# Mutating a minibinder against glycine cleavage system H protein

The target is the glycine cleavage system H protein of Kocuria rhizophila.

Target sequence: MTNIPAELAYTAEHEWVQDLSEDSTFKVGITDHAQSELGEVVFVQLPEVGDTVTAGDVVGEIESTKSVSDLFAPVTGEIVSVNDELADNPGLLNEAPYEAGWLFTVRVESQDATAQLLDAQAYQQLLD

Starting binder sequence: GLSEEERRERLRELIEALAYIRVASEIRTEAKIAAAEEKLERAGGEEAERIAIRIERLERFKERSQIQLTRMIEKARRELQ

A model of the two together, with the target as the first chain:
């Protein structure tokens, strides 16, 4: 069974979202399910710091030995930081999808920016 | 653990994969740009502005991906012994 941390929010596109509790900023990555389905990740293209994105926009891509996956913005906001480690070490997505394998952070303007996201239980039911 | 020969074989496999991805990613992104350019020809107003912004992002995405993939290939070649 895939690991689904209880404290995170999720999208139907297999992304997790973590409230950093600072400056209305959220951290984003892919789930353990997503990295398992992708297989060995060899290339990641992330958005640029300063990009304004809308929820559902394609903002990057992940390439594995098996497949290609688009990376979506889970919330509307501005990209504040990106995980520069993934440029040289994309396998972090496989090794630690919830920790070292994070993708980017987004600052939002609205408190309800995450209202449409799934909690861990809803995400688990999506996978069942 | 990985022997020196196993490490070198994994590096060769990585180089081959990255080289393939570099070509495939460029082709895929160019196709997205061409499709967006065709839609732009028929668009006006705010829709045209959104499409133009998307094309600019795709062009930058292509350029950045090509640079990154080239650097990754060069790094892997340097590590191959």
């Amino acid at each position: 069974m895939t690991n689904i941390p209880a404290e995170l929010a999720y999208t139907a596109e297999h992304e997790w979202v973590q409230d950093l509790s600072e400056d209305s900023t959220f951290k984003v990555g892919i789930t353990d399910h997503a990295q398992s389905e992708l297989g060995e990740v060899v290339f990641v293209q992330l958005p640029e710091v300063g990009d304004t994105v809308t929820a559902g926009d394609v903002v990057g891509e992940i390439e594995s030995t098996k497949s290609v996956s688009d990376l979506f913005a889970p919330v509307t906001g501005e990209i504040v930081s990106v995980n520069d480690e993934l440029a040289d070490n994309p396998g972090l997505l496989n090794e630690a999808p919830y920790e070292a394998g994070w993708l980017f952070t987004v600052r939002v303007e609205s408190q309800d920016a995450t209202a449409q996201l799934l909690d861990a239980q809803a995400y688990q039911q999506l996978l069942d | 653990g990985l022997s020196e020969e196993e490490r070198r074989e994994r590096l060769r496999e990585l180089i081959e994969a990255l080289a393939y991805i570099r070509v495939a990613s460029e082709i895929r992104t160019e196709a997205k740009i061409a499709a967006a350019e065709e839609k732009l020809e028929r668009a006006g107003g705010e829709e045209a502005e959104r499409i133009a912004i998307r094309i600019e992002r795709l062009e930058r995405f292509k350029e950045r991906s090509q640079i990154q993939l080239t650097r990754m290939i060069e790094k892997a070649r340097r590590e191959l012994q």

Every structure and every effect on binding described here comes from computation, not experiment.

## 1. Q68L and M72G

True or false: Q68L with M72G would boost the binder's affinity? False; predicted affinity goes down, and we keep the starting design.

On the binder's second helix, Q68 rests against target F43 and A87 and hydrogen-bonds to the backbone of V44, while binder M72 grazes the same area. Leucine cannot make that bond, and glycine tends to loosen a helix. Either could matter, but the variant yields no reliable bound structure to inspect.

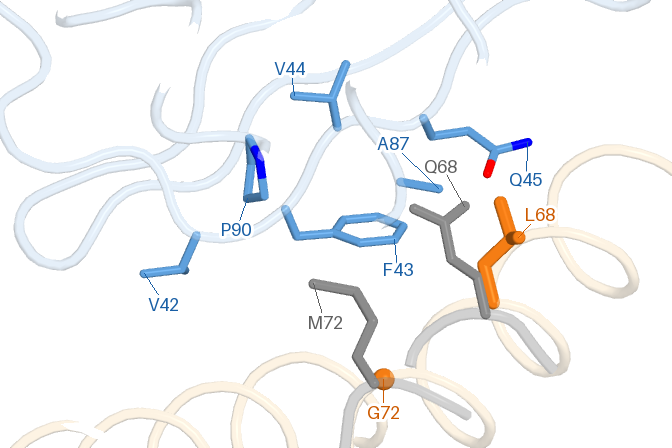
Binder mutations Q68L and M72G, old side chains gray and new orange, with target residues including F43, V44 and A87 in blue. Throughout, dashed lines are the polar contacts of just the one model drawn; some don't hold up in repeat predictions, and the text doesn't count them.

## 2. Y20E and E41A

Can you tell me whether Y20E with E41A tends to improve or spoil binding? It seems to do neither in the prediction, so neither mutation is kept.

Both positions lie on the binder's first helix and make no lasting contact with the target before or after, which probably explains the indifference.

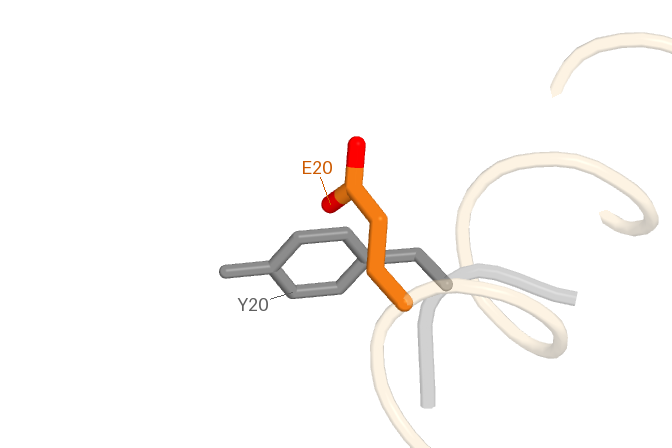
Binder mutation Y20E, with no target residue near enough to draw.

## 3. S65G and E74A

How does a variant with S65G and E74A fare against the working design? It fares far better in predicted binding, and both mutations carry forward.

Binder S65, on the second helix, touches target F43 and hydrogen-bonds to Q45; glycine only brushes Q45. Yet binder I21 now reaches target F43, binder R57 meets target D51, and binder F61 gains a backbone hydrogen bond with target Q45, although binder F61 and R64 give up some packing. Removing the side chain may let the helices settle closer. Position 74 has no steady contact either way, so glycine is the likelier cause, though it is not tested alone.

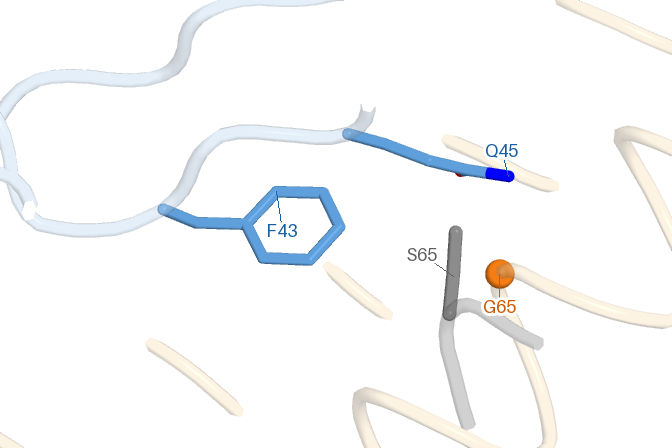
Binder mutation S65G beside target F43 and Q45.

## 4. K32R and Q68E

Hypothetically, would K32R with Q68E make binding worse or better? Neither, as modelled, and the working design stands.

At position 32 on the binder's first helix, arginine preserves lysine's contact with target V58 and salt bridge to D70. Binder E68 loses glutamine's hydrogen bond to the target V44 backbone and only skims F43, while binder R64 loses its salt bridge to target E48. The contacts do not explain why these losses are tolerated.

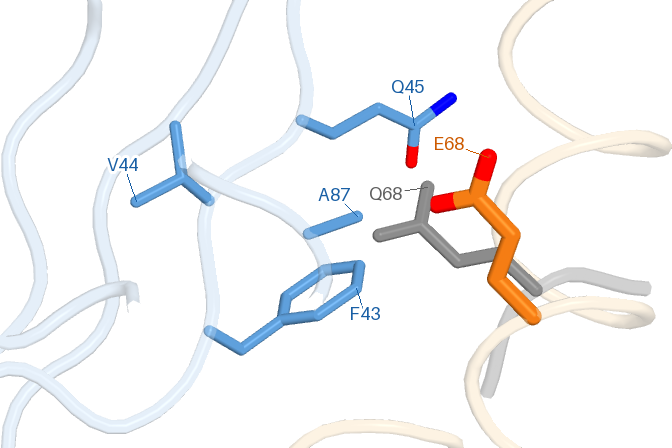
Binder mutation Q68E near target F43, V44 and Q45.

## 5. M72L

Is binding better after M72L, or not? It is not; it is predicted to be slightly worse, so methionine stays.

In the working design, binder M72 lies against target F43, and leucine does the same. The flexible methionine may fit the ring a little better than a branched side chain, but the contacts show no difference.

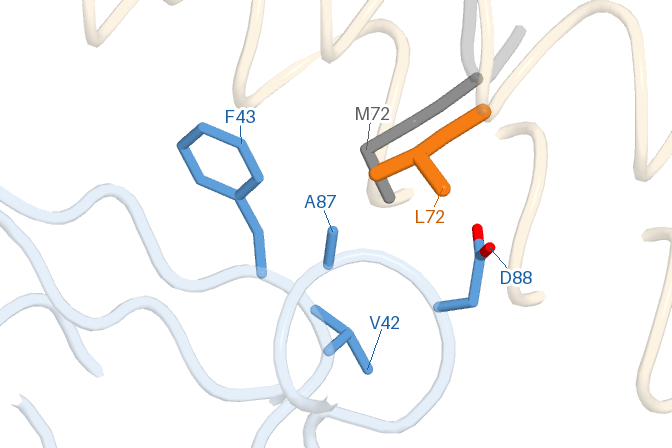
Binder mutation M72L with target V42, F43, A87 and D88.

## 6. R28H and K75D

True or false: R28H with K75D would raise affinity? False; computed affinity falls sharply, and the pair is dropped.

From the binder's first helix, R28 forms salt bridges with target E61 and E63 and leans on V68. The shorter, mostly neutral histidine trades all this for a hydrogen bond to target D70. Binder K75 only grazes target D88, and aspartate there has no stable contact. The lost salt bridges look like the main cost, though adding negative charge against an acidic target may also hurt.

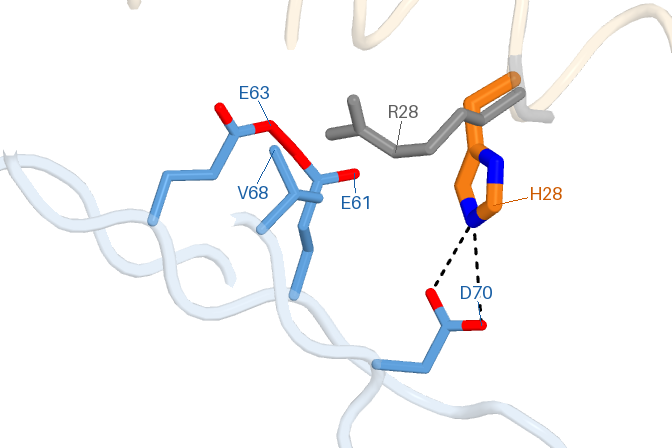
Binder mutation R28H among target E61, E63, V68 and D70.

## 7. R60K and R64Y

Would you say R60K with R64Y tends to improve or spoil binding? It is predicted to spoil it badly, so both arginines remain.

On the binder's second helix, R60 pairs with target E48 and D51, whereas lysine holds neither. Binder R64 forms a salt bridge with target E48 and a hydrogen bond to the L46 backbone; tyrosine merely lies against E48. This acidic patch seems to suit arginine's reach and broad charged tip, though we cannot divide the loss between the mutations.

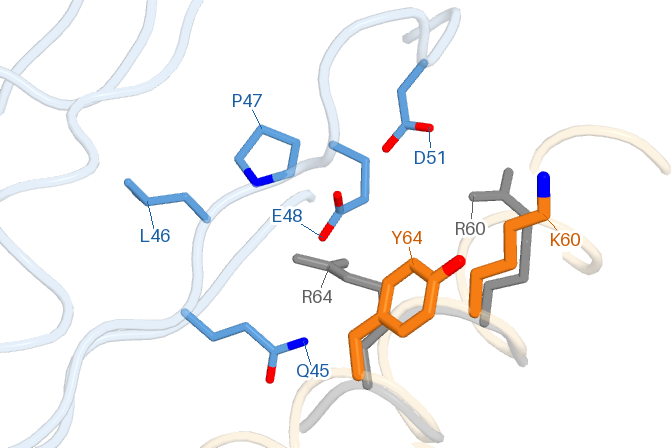
Binder mutations R60K and R64Y near target L46, E48 and D51.

## 8. R60K and Q68P

How does R60K with Q68P compare with the working design? It fares far worse in the prediction and is set aside.

No dependable bound arrangement emerges. The pair puts at risk binder R60's salt bridges to target E48 and D51, and binder Q68's hold on target F43 and V44. Proline may well distort the second helix, but R60K also appears in the previous variant and could share the blame.

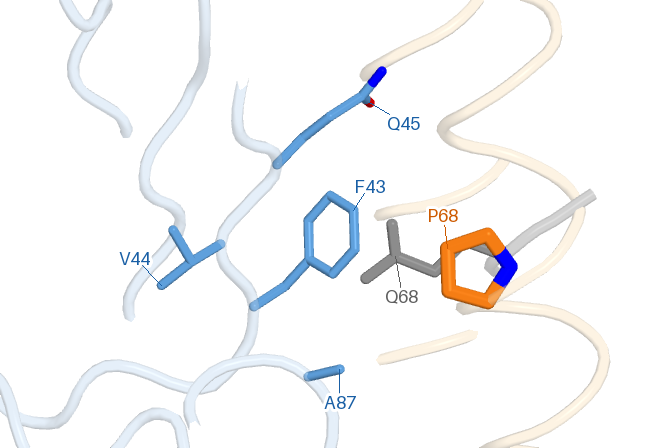
Binder mutation Q68P beside target F43, V44, Q45 and A87.

## 9. F61H and L69F

Suppose we make F61H and L69F: would binding be worse or better? Much worse, by computation, and we keep neither.

Binder F61, on the second helix, sits against target Q45 and G60. Histidine retains those contacts and adds hydrogen bonds to target Q45 and E61, while either residue at binder position 69 touches target F43. However, binder I21 loses target F43, and binder R64 loses its bond to the target L46 backbone. Perhaps the larger F69 displaces its neighbours, or histidine's new bonds fail to repay the cost of shedding water.

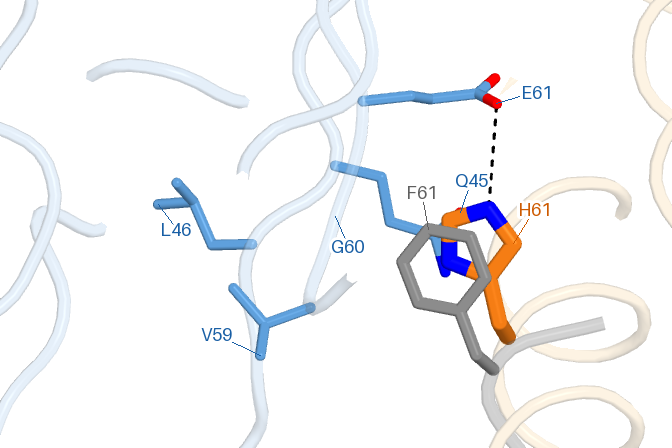
Binder mutation F61H with target Q45, G60 and E61.

## 10. R57N

Is binding better after R57N, or not? Better, yes, in the prediction, and N57 joins the working design.

On the binder's second helix, R57 touches target D51 and V53, forms a salt bridge with D57 and bonds to the V58 backbone. Asparagine keeps the D51 contact and instead hydrogen-bonds to the backbone of target T52. A short amide may fit this strand more easily, with less motion to lose on binding. Giving up a salt bridge need not be costly.

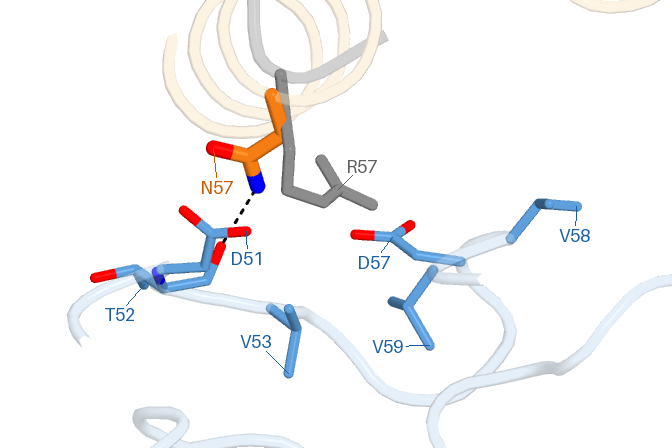
Binder mutation R57N near target D51, T52, D57 and V58.

## 11. R54K

True or false: R54K would strengthen binding? Probably false; predicted affinity appears to go down, and arginine stays.

Binder R54, on the second helix, lies along target D57 and forms a salt bridge with it. Lysine carries the same charge but scarcely reaches this loop residue, and binder R64 also loses its bond to the target L46 backbone. Side-chain geometry may matter here as well as charge.

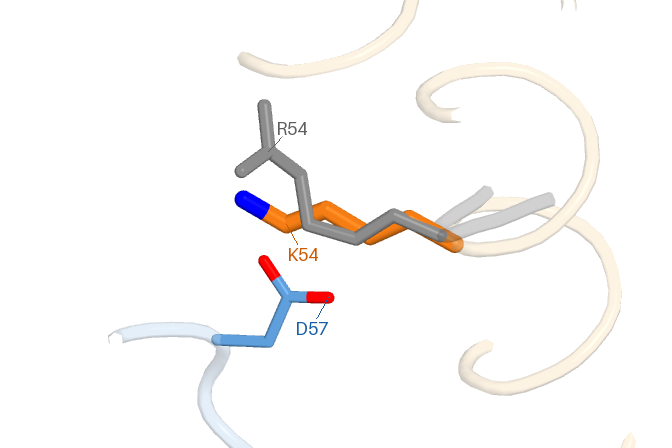
Binder mutation R54K beside target D57.

## 12. Q68R

Could you tell me whether Q68R tends to improve or spoil binding? It tends to spoil it, as modelled, so we retain glutamine.

Arginine keeps binder Q68's contact with target F43 and its bond to the V44 backbone, then adds packing and a backbone hydrogen bond at target A87. These contacts do not account for the decline, a reminder that extra contacts guarantee nothing.

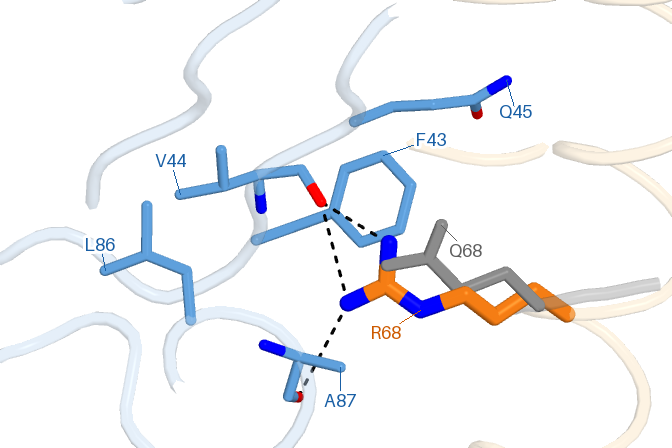
Binder mutation Q68R with target F43, V44 and A87.

## 13. I21K

How would you describe the I21K variant beside the working design? Its computed binding is far worse, and it is discarded.

Binder I21, on the first helix, nestles against target F43 and E63. Lysine gains a salt bridge to E63 but leaves F43, and binder S25 loses its hydrogen bond to target E61. The likely lesson is that a charged group is a poor replacement for a nonpolar one beside this aromatic ring.

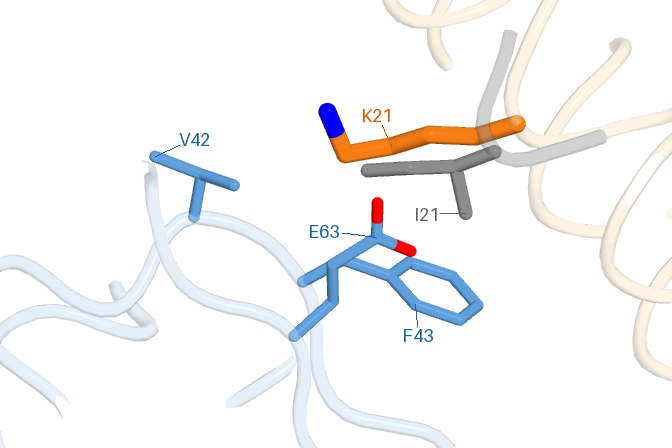
Binder mutation I21K near target V42, F43 and E63.

## 14. S25H and K32R

Hypothetically, would S25H with K32R make this binder worse or better? Neither; predicted binding is about level, and the working design is unchanged.

On the binder's first helix, H25 exchanges serine's hydrogen bond to target E61 for one to Q45, plus contact with F43. Binder R32 again keeps target V58 and D70, while binder R28 slips off target V68. The gains and losses plausibly cancel.

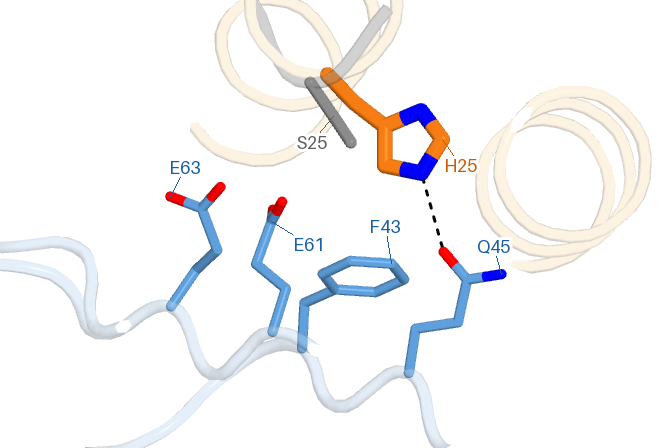
Binder mutation S25H among target F43, Q45, E61 and E63.

## 15. G65Y and M72Q

Is binding better after G65Y and M72Q, or not? No, it is predicted to be far worse, and neither is adopted.

Binder G65 lightly touches target Q45, and binder M72 rests on target F43; the variant cannot be placed on the target with confidence. If glycine permits a close approach, a bulky tyrosine would obstruct it. A polar glutamine beside target F43 may add to the cost.

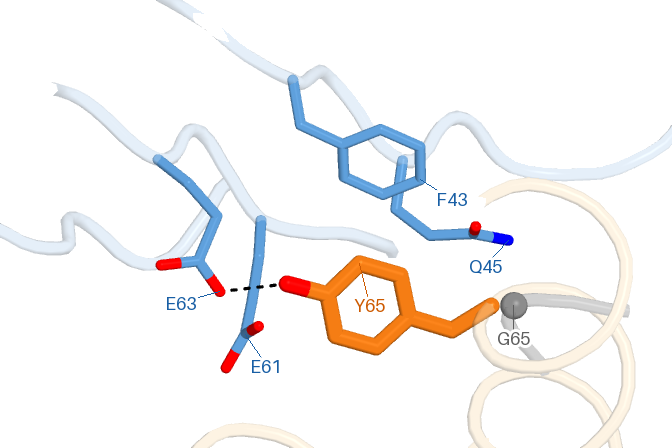
Binder mutation G65Y with target F43, Q45, E61 and E63.

## 16. R54K and E79Q

True or false: R54K with E79Q would boost affinity? False; modelled affinity goes down, so we leave both behind.

Lysine at binder position 54 again gives up the salt bridge to target D57, and binder N57 loses contact with target D51. Binder position 79 has no regular contact with the target in either form. This strengthens the suspicion that R54K itself is unfavorable.

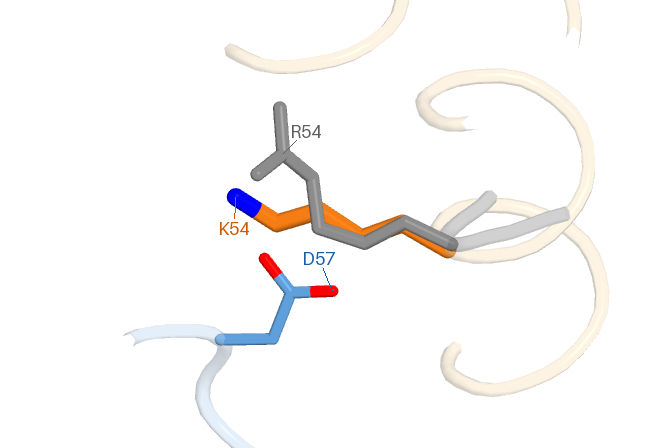
Binder mutation R54K next to target D57.

## 17. F61Q

Do you expect F61Q to improve or spoil binding? The prediction suggests neither, and the mutation is not taken up.

At binder position 61, glutamine keeps the packing and backbone hydrogen bond with target Q45, loses G60 and bonds to the V59 backbone. Binder Q68 moves its hydrogen bond from target V44 to A87, and binder I21 and M72 leave target F43. Apparently position 61 does not require an aromatic ring.

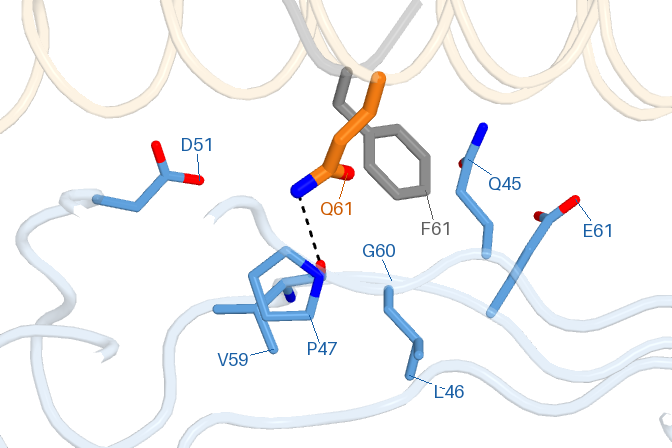
Binder mutation F61Q near target Q45, V59 and G60.

## 18. G65Q and L69I

Briefly, how does G65Q with L69I fare compared with the working design? Far worse in predicted binding, so G65 and L69 remain.

There is no trustworthy bound structure for this variant. Glutamine, like tyrosine, may crowd the spot where binder G65 approaches target Q45. Isoleucine could also disturb binder L69's fit on target F43, so the case for glycine remains an inference.

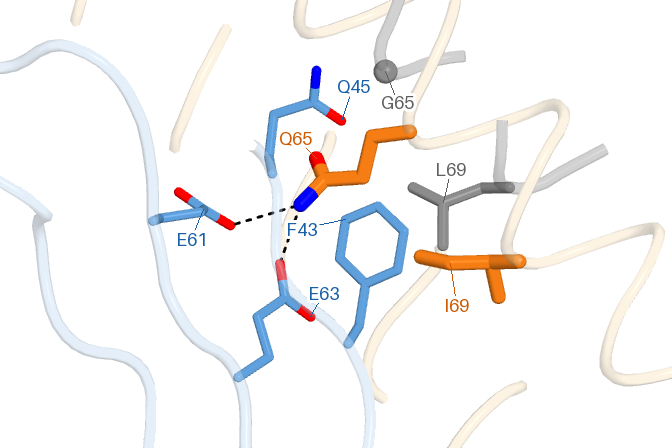
Binder mutations G65Q and L69I beside target F43, Q45, E61 and E63.

## 19. K32R and F61M

Would K32R with F61M make binding worse or better? Slightly better, as computed, and both enter the working design.

Binder R32 retains the contact with target V58 and the salt bridge to D70. Binder M61 preserves phenylalanine's packing on target Q45 and G60 and its backbone hydrogen bond, while binder L14 gains contact with target V42. K32R has otherwise appeared only in level variants, which hints at a benefit from the flexible methionine, but neither mutation is tested alone.

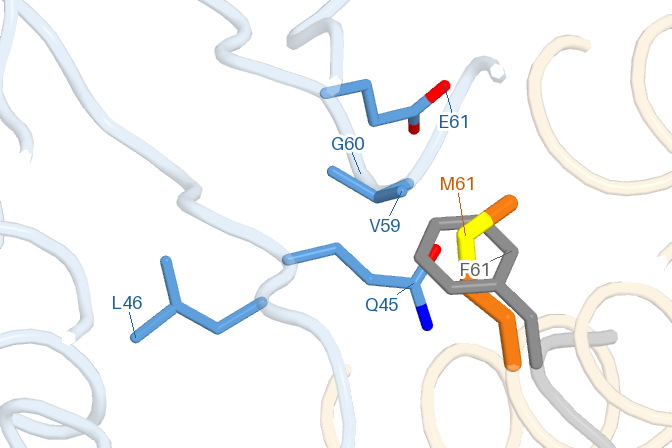
Binder mutation F61M with target Q45, V59 and G60.

## What this target wants

The best design carries K32R, R57N, F61M, S65G and E74A. It is predicted to bind far better than the start, with a confidently modelled interface.

Final binder sequence: GLSEEERRERLRELIEALAYIRVASEIRTEARIAAAEEKLERAGGEEAERIAIRIENLERMKERGQIQLTRMIAKARRELQ

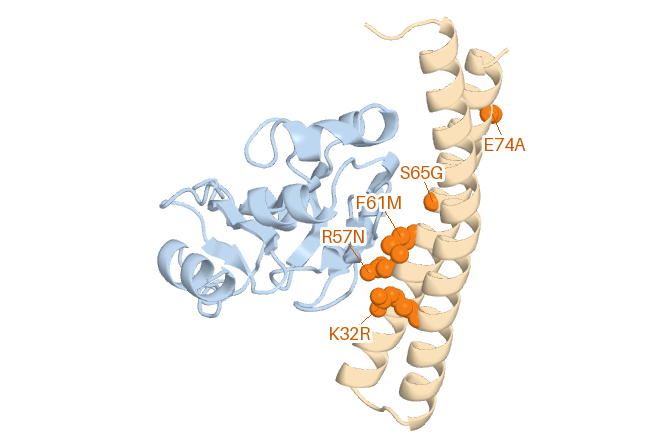
The whole final complex, with the target pale blue, the binder pale orange and side chains that differ from the start as orange spheres.

The predictions favor a close fit around target F43 and Q45: glycine at binder position 65, surrounded by nonpolar I21, L69 and M72. Binder position 61 accommodates methionine, phenylalanine or glutamine. Glutamine suits binder position 68, although its bond to the target V44 backbone appears dispensable.

Around that centre, they favor binder arginines facing target acids: R28 toward E61 and E63, R54 toward D57, R60 toward E48 and D51, and R64 toward E48. Binder position 32 reaches target D70 with either lysine or arginine. Binder position 57 is the exception, doing better with a short asparagine bonded to the target T52 backbone.

The predictions argue against a lysine at binder position 21, an arginine at 68 and probably a lysine at 54. From paired mutations, they also warn against bulk at 65, proline at 68, combining H61 with F69, and replacing the arginines at 28, 60 and 64.